# A minibinder against a DUF7226 domain

The target is a DUF7226 domain-containing protein from Cyanobacteriota, and the sequence here may be just one of its domains. Its binding site combines helical surfaces, mixing acidic and hydrophobic side chains, with nearby loops.

Target sequence: MYRFTYFDDQIKSMLSDRNAFWDAELVQELSPVLETLKQCGEVEGASCGRKPGVTELVYELRGRSFQITYSVDVARKEIRFYEFKQMSHSIDWRTALEQDLHSGEEQPVYIPQIGDPYKFIRTVELIYCGINTPKDLGIAFGSGAKKDKDLARRGDYLGRPVIEIGLASRYQVEKQSASIYVLTERGQRIAQSNDLETRERLLAEALLGFYPIQMIIEETTYGDNALTKELIQEIISLVTLGDCGGSTVPRRASSLRALVNWVARYAGIPMRRGGDDGFQLYIPYIYGR

Starting binder, 63 residues: MDKEQEERDASILERKIERLAERGHPHAEELEELLEELEEAVENGSEDVEELMREILKLIRKR

In silico complex, binder last:
């Protein structure tokens, strides 16, 4: 059995004094995790990495209601906790992966070229306000393009991803060469929300319904793969049936990785990341002293 | 083209189909049949692998 130690008394109190710090959801979710760690010294879904000035691996496990950071000394049968965060709300990502699959009529699926989640939110807001043609979106995002066709192409870089995650649809206006974007019910809920946190949650739910992101998450949680650029590029090639231009696959993989990382942090998804140099855990009070 | 790549792709599709079947996807039985055909085609080096993958991916998105 492993002995628990703590970096400081605050962490010890938060993890030990359940009556003072744990709500019912935390009790249900974290108790079996701590018992598994105590018995086995490991738990499924933890990611790990190395930190400058720290010789042991540091593990991070993120659930629906918590995030813990710890190290494991197998020789001494000791686990040391460095960080505990109680999450006040989380998305039930397992249910989200099972319930929503955004229906798509066109093949191949469009993989976003943008990885900034806030551009999705901004695009939805613009469409809601009547800035709903490709050209107008291109102008609103400050494109330096001078020709209408180039402005429209830049705007489509924003509008097409919003369609693919189920926040908008495209409607061809009769006798016009340009189409317009129309928000879906989900898109309208984002645009009508009064605070950023609600908009972020609704976006994360929409991204969890996008099946290329679902595949990446499933391979790195239920499967044996680590989250790597190579896995993402392979999934892009698979879901586009090889039709994604070879020179754009690395850029789209980079964008998709950013979106997946954002969703995983937001929803507490314990993706397998491995222990290589592409991943670092930050423990601020260790370095900030 | 690459048998190792085709095996990895089939494994990715198998996991996705398993999750869809657990949710009661309306085409789960057909997807499972297509997956069996795909796995056999990959093992045998059949020319049908790409077409089977195309059929599976189309059916995954169909509600």
């Amino acid at each position: 059995m492993y002995r628990f130690t703590y970096f400081d008394d605050q962490i010890k109190s938060m993890l030990s004094d359940r009556n003072a710090f744990w709500d019912a959801e935390l009790v249900q979710e974290l108790s079996p995790v701590l018992e598994t760690l105590k018995q086995c010294g490991e738990v499924e879904g933890a990611s790990c990495g190395r930190k400058p000035g720290v010789t042991e691996l540091v593990y991070e496990l993120r659930g629906r209601s918590f995030q813990i950071t710890y190290s494991v000394d197998v020789a001494r049968k000791e686990i040391r906790f460095y960080e505990f965060k109680q999450m006040s709300h989380s998305i039930d990502w397992r249910t989200a992966l099972e319930q929503d699959l955004h229906s798509g009529e066109e093949q191949p699926v469009y993989i976003p070229q943008i990885g900034d989640p806030y551009k999705f939110i901004r695009t939805v807001e613009l469409i809601y306000c009547g800035i709903n043609t490709p050209k107008d979106l291109g102008i609103a995002f400050g494109s330096g393009a001078k020709k209408d066709k180039d402005l429209a192409r830049r705007g489509d870089y924003l509008g097409r991803p919003v369609i693919e995650i189920g926040l908008a649809s495209r409607y061809q206006v009769e006798k016009q060469s340009a189409s317009i974007y129309v928000l879906t019910e989900r898109g309208q809920r984002i645009a009508q929300s009064n605070d950023l946190e609600t908009r972020e949650r609704l976006l994360a739910e929409a991204l969890l319904g996008f099946y290329p992101i679902q595949m990446i998450i499933e391979e790195t949680t239920y499967g044996d793969n680590a989250l790597t650029k190579e896995l993402i590029q392979e999934i892009i090639s698979l879901v586009t049936l090889g039709d994604c231009g070879g020179s754009t696959v690395p850029r789209r993989a980079s964008s998709l990785r950013a979106l997946v990382n954002w969703v995983a942090r937001y929803a507490g998804i314990p993706m397998r990341r491995g222990g290589d140099d592409g991943f670092q855990l930050y423990i601020p009070y260790i370095y900030g002293r | 083209m690459d048998k190792e790549q085709e095996e990895r792709d089939a494994s990715i599709l198998e996991r996705k189909i398993e999750r869809l079947a657990e949710r009661g996807h309306p085409h789960a039985e057909e997807l499972e049949e297509l997956l069996e055909e795909l796995e056999e085609a990959v093992e045998n080096g059949s020319e049908d692998v790409e077409e089977l993958m195309r059929e599976i991916l189309k059916l995954i998105r169909k509600r």

All structures and outcomes here are computed rather than measured, with each sequence change judged by how a model rates the predicted interface.

Binder helix 1 runs past target Leu238, Met215, Glu219 and Glu218, while helix 3 meets Leu241, Tyr211 and the loop around Gly104. Each design is made from, and compared with, the best design so far.

## The middle of helix 1 and its neighbors

With glutamate in place of binder Arg15 and leucine in place of Arg19, the design ranks far lower. The arginines formed salt bridges with target Glu219 and Glu98 respectively, and the model now cannot place the binder reliably. Trading positive charge for negative beside an acidic surface is a plausible cause, though either substitution could be responsible.

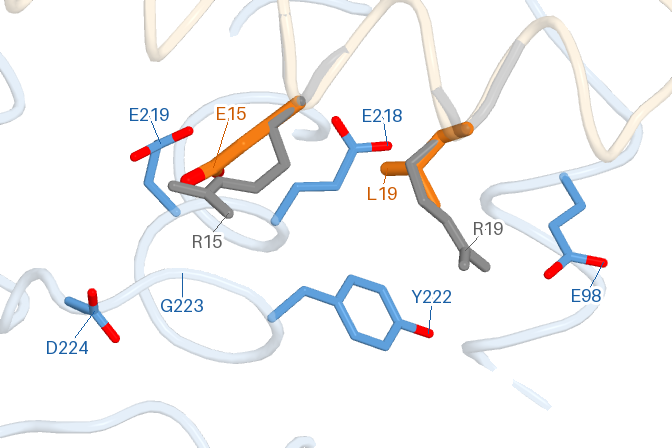
Glutamate at 15 and leucine at 19, overlaid on the earlier pose near target Glu98, Glu218 and Glu219, with old side chains gray, new ones orange and target residues blue. Throughout, dashed lines are the polar contacts of just the one model drawn; the text follows the consensus of the predictions, so the two can differ.

Methionine in place of binder Lys16 makes computed binding go up. Lysine hydrogen-bonded to target Gln214 and paired with Glu218; methionine gives up those bonds and lies against Leu101, Gln214 and Met215. Binder Arg19 switches its salt bridge from Glu98 to Glu218, and Arg23 bonds to Gln214. Position 16 apparently suits a nonpolar side chain, with neighbors taking over the polar work. Met16 is carried forward.

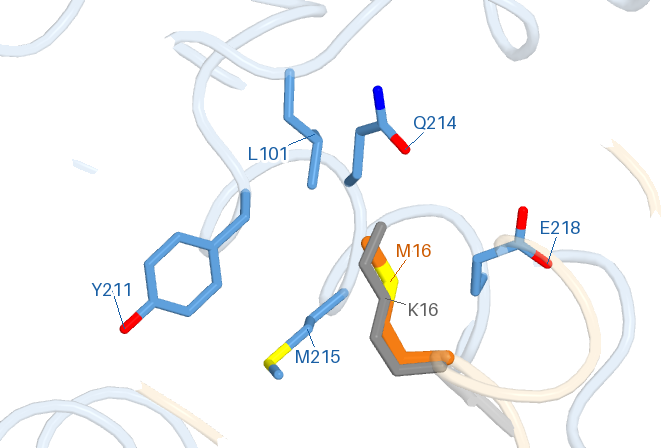
Methionine at 16 with target Leu101, Gln214, Met215 and Glu218.

Tyrosine in place of binder Arg15, with phenylalanine in place of Leu57 on helix 3, is predicted to bind far worse. No dependable pose emerges. Tyrosine cannot reproduce the salt bridge to target Glu219, and phenylalanine may crowd the spot where leucine met Tyr211, Val239 and Leu241.

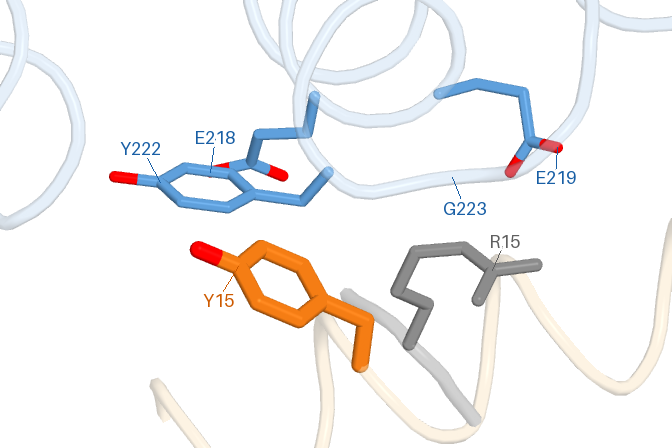
Tyrosine at 15 with target Glu218, Glu219 and Tyr222.

## Along helix 1, from Glu234 to Glu218

Given asparagine in place of binder Asp9 and arginine in place of Ser11, the modelled interface improves. Aspartate sat close to the like charge of target Glu234. Asparagine removes that pairing while still touching Leu238, and binder Gln5 gains a hydrogen bond to Glu234. Arg11 has no lasting contact, so relief of repulsion is a reasonable reading, although the added positive charge could also help. Both substitutions stay.

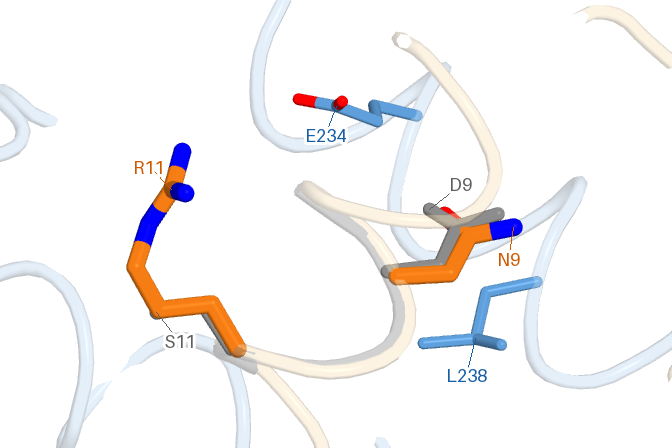
Asparagine at 9 and arginine at 11 with target Glu234 and Leu238.

A design with tyrosine in place of binder Gln5 and phenylalanine in place of Asn9 ranks far worse. Phenylalanine extends its contact from target Leu238 to Glu234 and Ser237, but tyrosine loses the hydrogen bond to Glu234 and finds no steady partner. Aromatic bulk may be a poor exchange for polar groups beside this carboxylate.

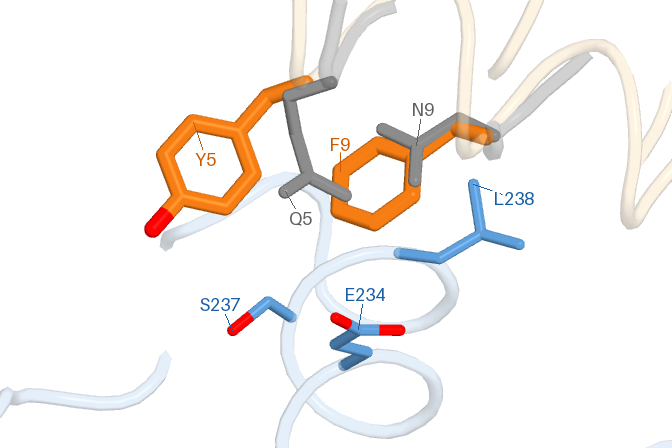
Tyrosine at 5 and phenylalanine at 9 with target Glu234, Ser237 and Leu238.

Phenylalanine in place of binder Met16, together with arginine in place of Glu22, ranks higher. The ring keeps target Gln214 and Met215 and trades Leu101 for Tyr211, while binder Leu57 gains Leu238. Arg22 only grazes Glu218, but it reverses a charge near an acidic surface. Packing and electrostatics may both contribute, and the pair joins the best design so far.

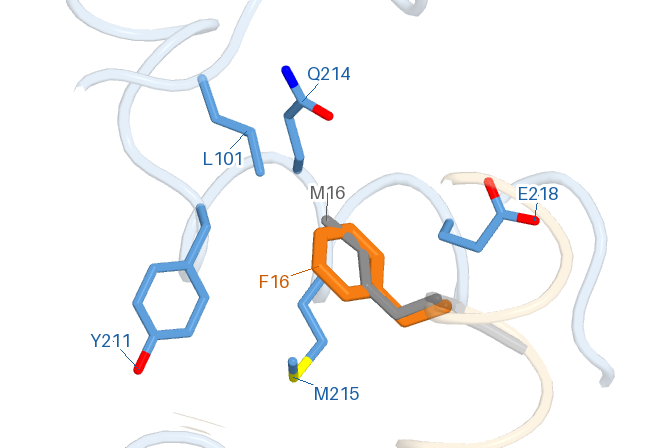
Phenylalanine at 16 with target Leu101, Tyr211, Gln214 and Met215.

With isoleucine in place of binder Leu13 and lysine in place of Arg15, computed binding goes down. Isoleucine still touches target Leu238. Lysine keeps the Glu219 salt bridge but loses arginine's packing against Glu218, Glu219 and Gly223, and binder Ile12 leaves Met215. Arginine's broad, flat end may matter beyond its charge, though branching at 13 could also be costly.

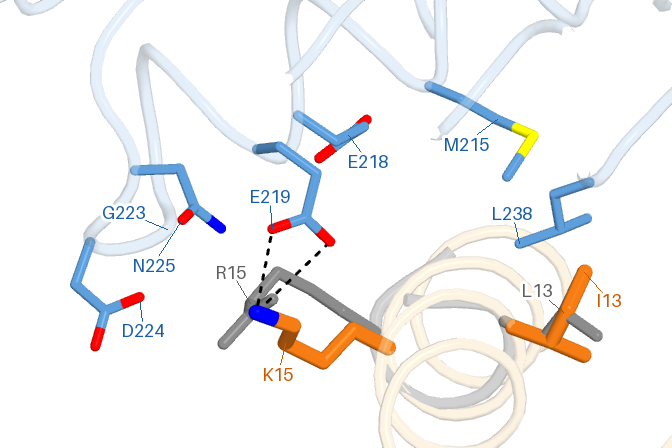
Isoleucine at 13 and lysine at 15 with target Glu218, Glu219, Gly223 and Leu238.

## Helix 3 and the patch around Leu238

Histidine in place of binder Met53 and leucine in place of Arg61 give a design that ranks far lower, with no trustworthy placement. Met53 covered target Leu238 and Leu241. Arg61 hydrogen-bonded to the backbone at Gly104 and Glu106, paired with Glu164 and rested on Val109 and Tyr211. Leucine's side chain cannot form polar bonds, and histidine is probably a poorer partner for leucines.

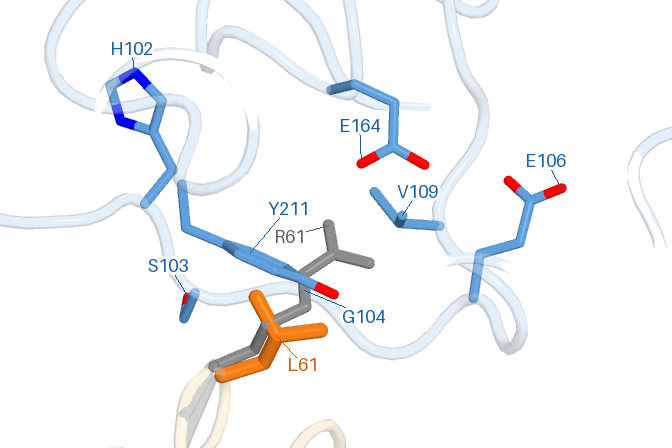
Leucine at 61, overlaid on the earlier pose near target Gly104, Glu106, Glu164 and Tyr211.

The modelled interface deteriorates sharply with proline in place of binder Arg8 and tyrosine in place of Ile12. Proline loses the salt bridge to target Glu234 and may distort the helix. Tyrosine reaches Leu231 and Ile235 and hydrogen-bonds to Glu234, but abandons Met215, while binder Asn9 and Leu57 lose Leu238. The new contacts seem not to repay those disturbed.

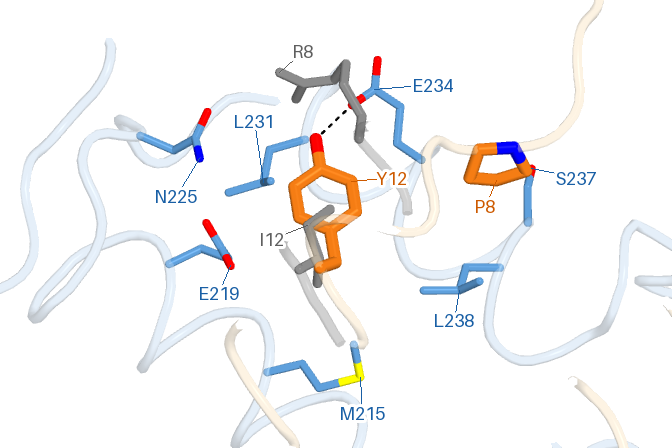
Proline at 8 and tyrosine at 12 with target Met215, Leu231, Glu234 and Leu238.

Methionine in place of binder Ile12, with alanine in place of Leu20, is predicted to bind worse. Like tyrosine, methionine leaves target Met215 for Glu234 and Ile235. Alanine no longer reaches Leu101, and binder Phe16 loses Gln214. A compact residue may fit position 12 better, but the lost leucine could equally explain the drop.

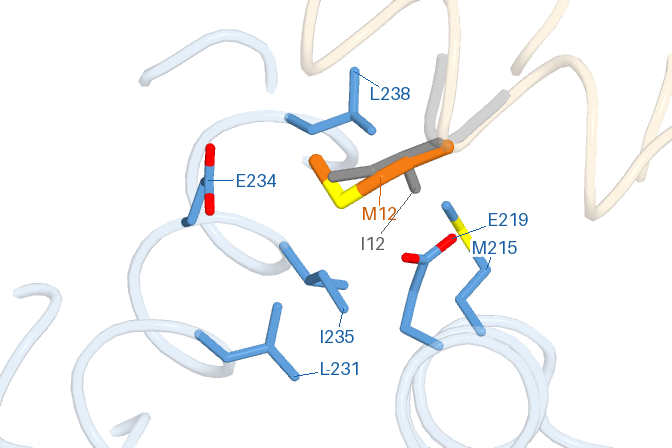
Methionine at 12 with target Met215, Glu234, Ile235 and Leu238.

With leucine in place of binder Asn9 and asparagine in place of Arg54, the design ranks worse. Leucine touches target Glu234 as well as Leu238, and position 54 still meets Leu241. However, binder Gln5 loses its hydrogen bond, and Ile12 comes away from Met215 and Leu238, suggesting that helix 1 sits less snugly.

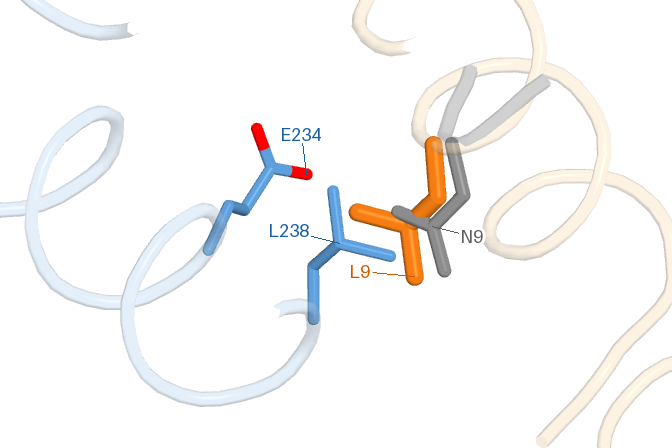
Leucine at 9 with target Glu234 and Leu238.

## The surroundings of Tyr211

Leucine in place of binder Ile60 and serine in place of Arg61 send computed binding far down. Both now only skim target Tyr211, and serine keeps none of arginine's bonds to the loop or Glu164. The binder shifts, with its Ile12 leaving Met215 and Leu20 leaving Leu101. This end of helix 3 may help position the whole binder.

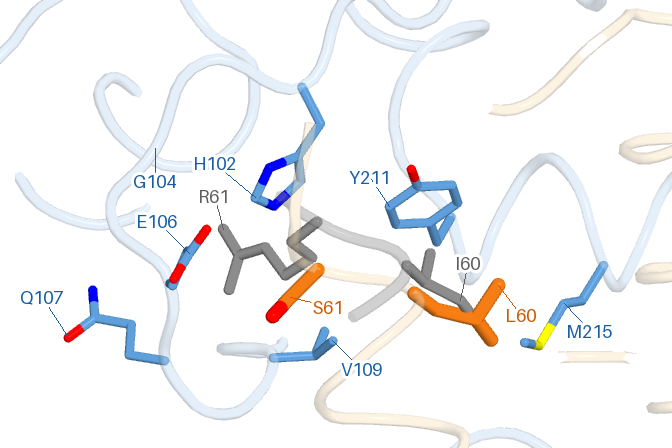
Leucine at 60 and serine at 61 with target Glu106, Gln107, Tyr211 and Met215.

Aspartate in place of binder Asn9 and lysine in place of Phe16 restore the starting residues there, and the design ranks far worse. Aspartate again faces target Glu234, and binder Gln5 loses its bond. Lysine regains its bonds to Gln214 and Glu218 but lacks the ring's contact with Tyr211. As the earlier methionine suggested, those polar bonds seem worth less than nonpolar packing.

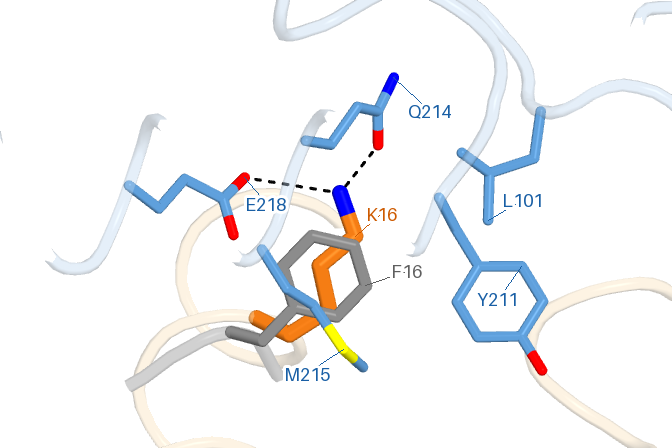
Lysine at 16 with target Tyr211, Gln214, Met215 and Glu218.

With phenylalanine in place of binder Asn9 and leucine in place of Arg61, predicted binding is far worse. Leucine retains only target Tyr211, losing the loop and Glu164. Phenylalanine again spreads over Glu234, Ser237 and Leu238, while binder Gln5 loses its hydrogen bond. Each substitution has already appeared in a much lower-ranking design, so neither can be singled out.

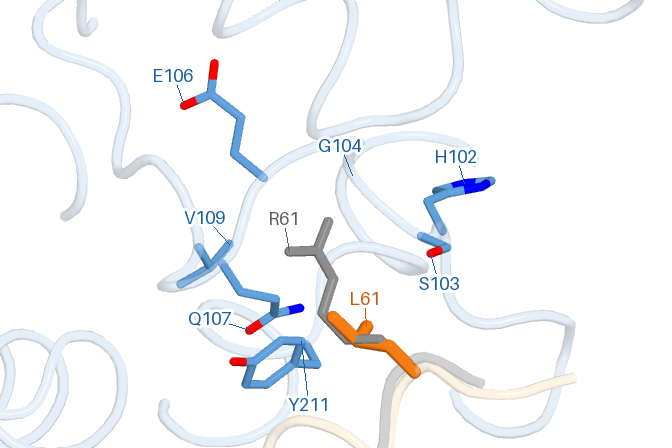
Leucine at 61 with target Gly104, Glu106, Val109 and Tyr211.

## The interface as a whole

The best design overall carries Asn9, Arg11, Phe16 and Arg22. It ranks far higher than the start, and its interface is predicted with confidence.

Final binder: MDKEQEERNARILERFIERLARRGHPHAEELEELLEELEEAVENGSEDVEELMREILKLIRKR

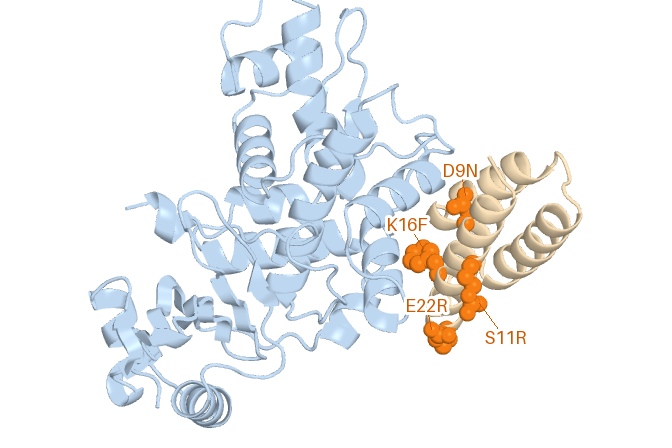
The final complex, with the target pale blue, the binder pale orange and side chains that differ from the start as orange spheres.

The predictions favor a nonpolar core bordered by positive and neutral polar groups. Binder position 16 suits methionine or phenylalanine against target Met215, and its preference for methionine over lysine is the only one tested in isolation. Ile12, Leu13, Met53, Leu57 and Ile60 cover the surface formed by target Tyr211, Met215, Leu238, Val239 and Leu241, while Leu20 reaches Leu101.

Around this core, the favored binder has arginines at 8, 15, 19 and 61, paired with target Glu234, Glu219, Glu218 and Glu164 respectively, with Arg61 also holding the loop. Near Glu234, it has neutral amides at 5 and 9. The predictions argue against replacing Arg15 or Arg61, adding acidic residues beside the target's glutamates, putting large nonpolar groups at 9, or lengthening the side chain at 12.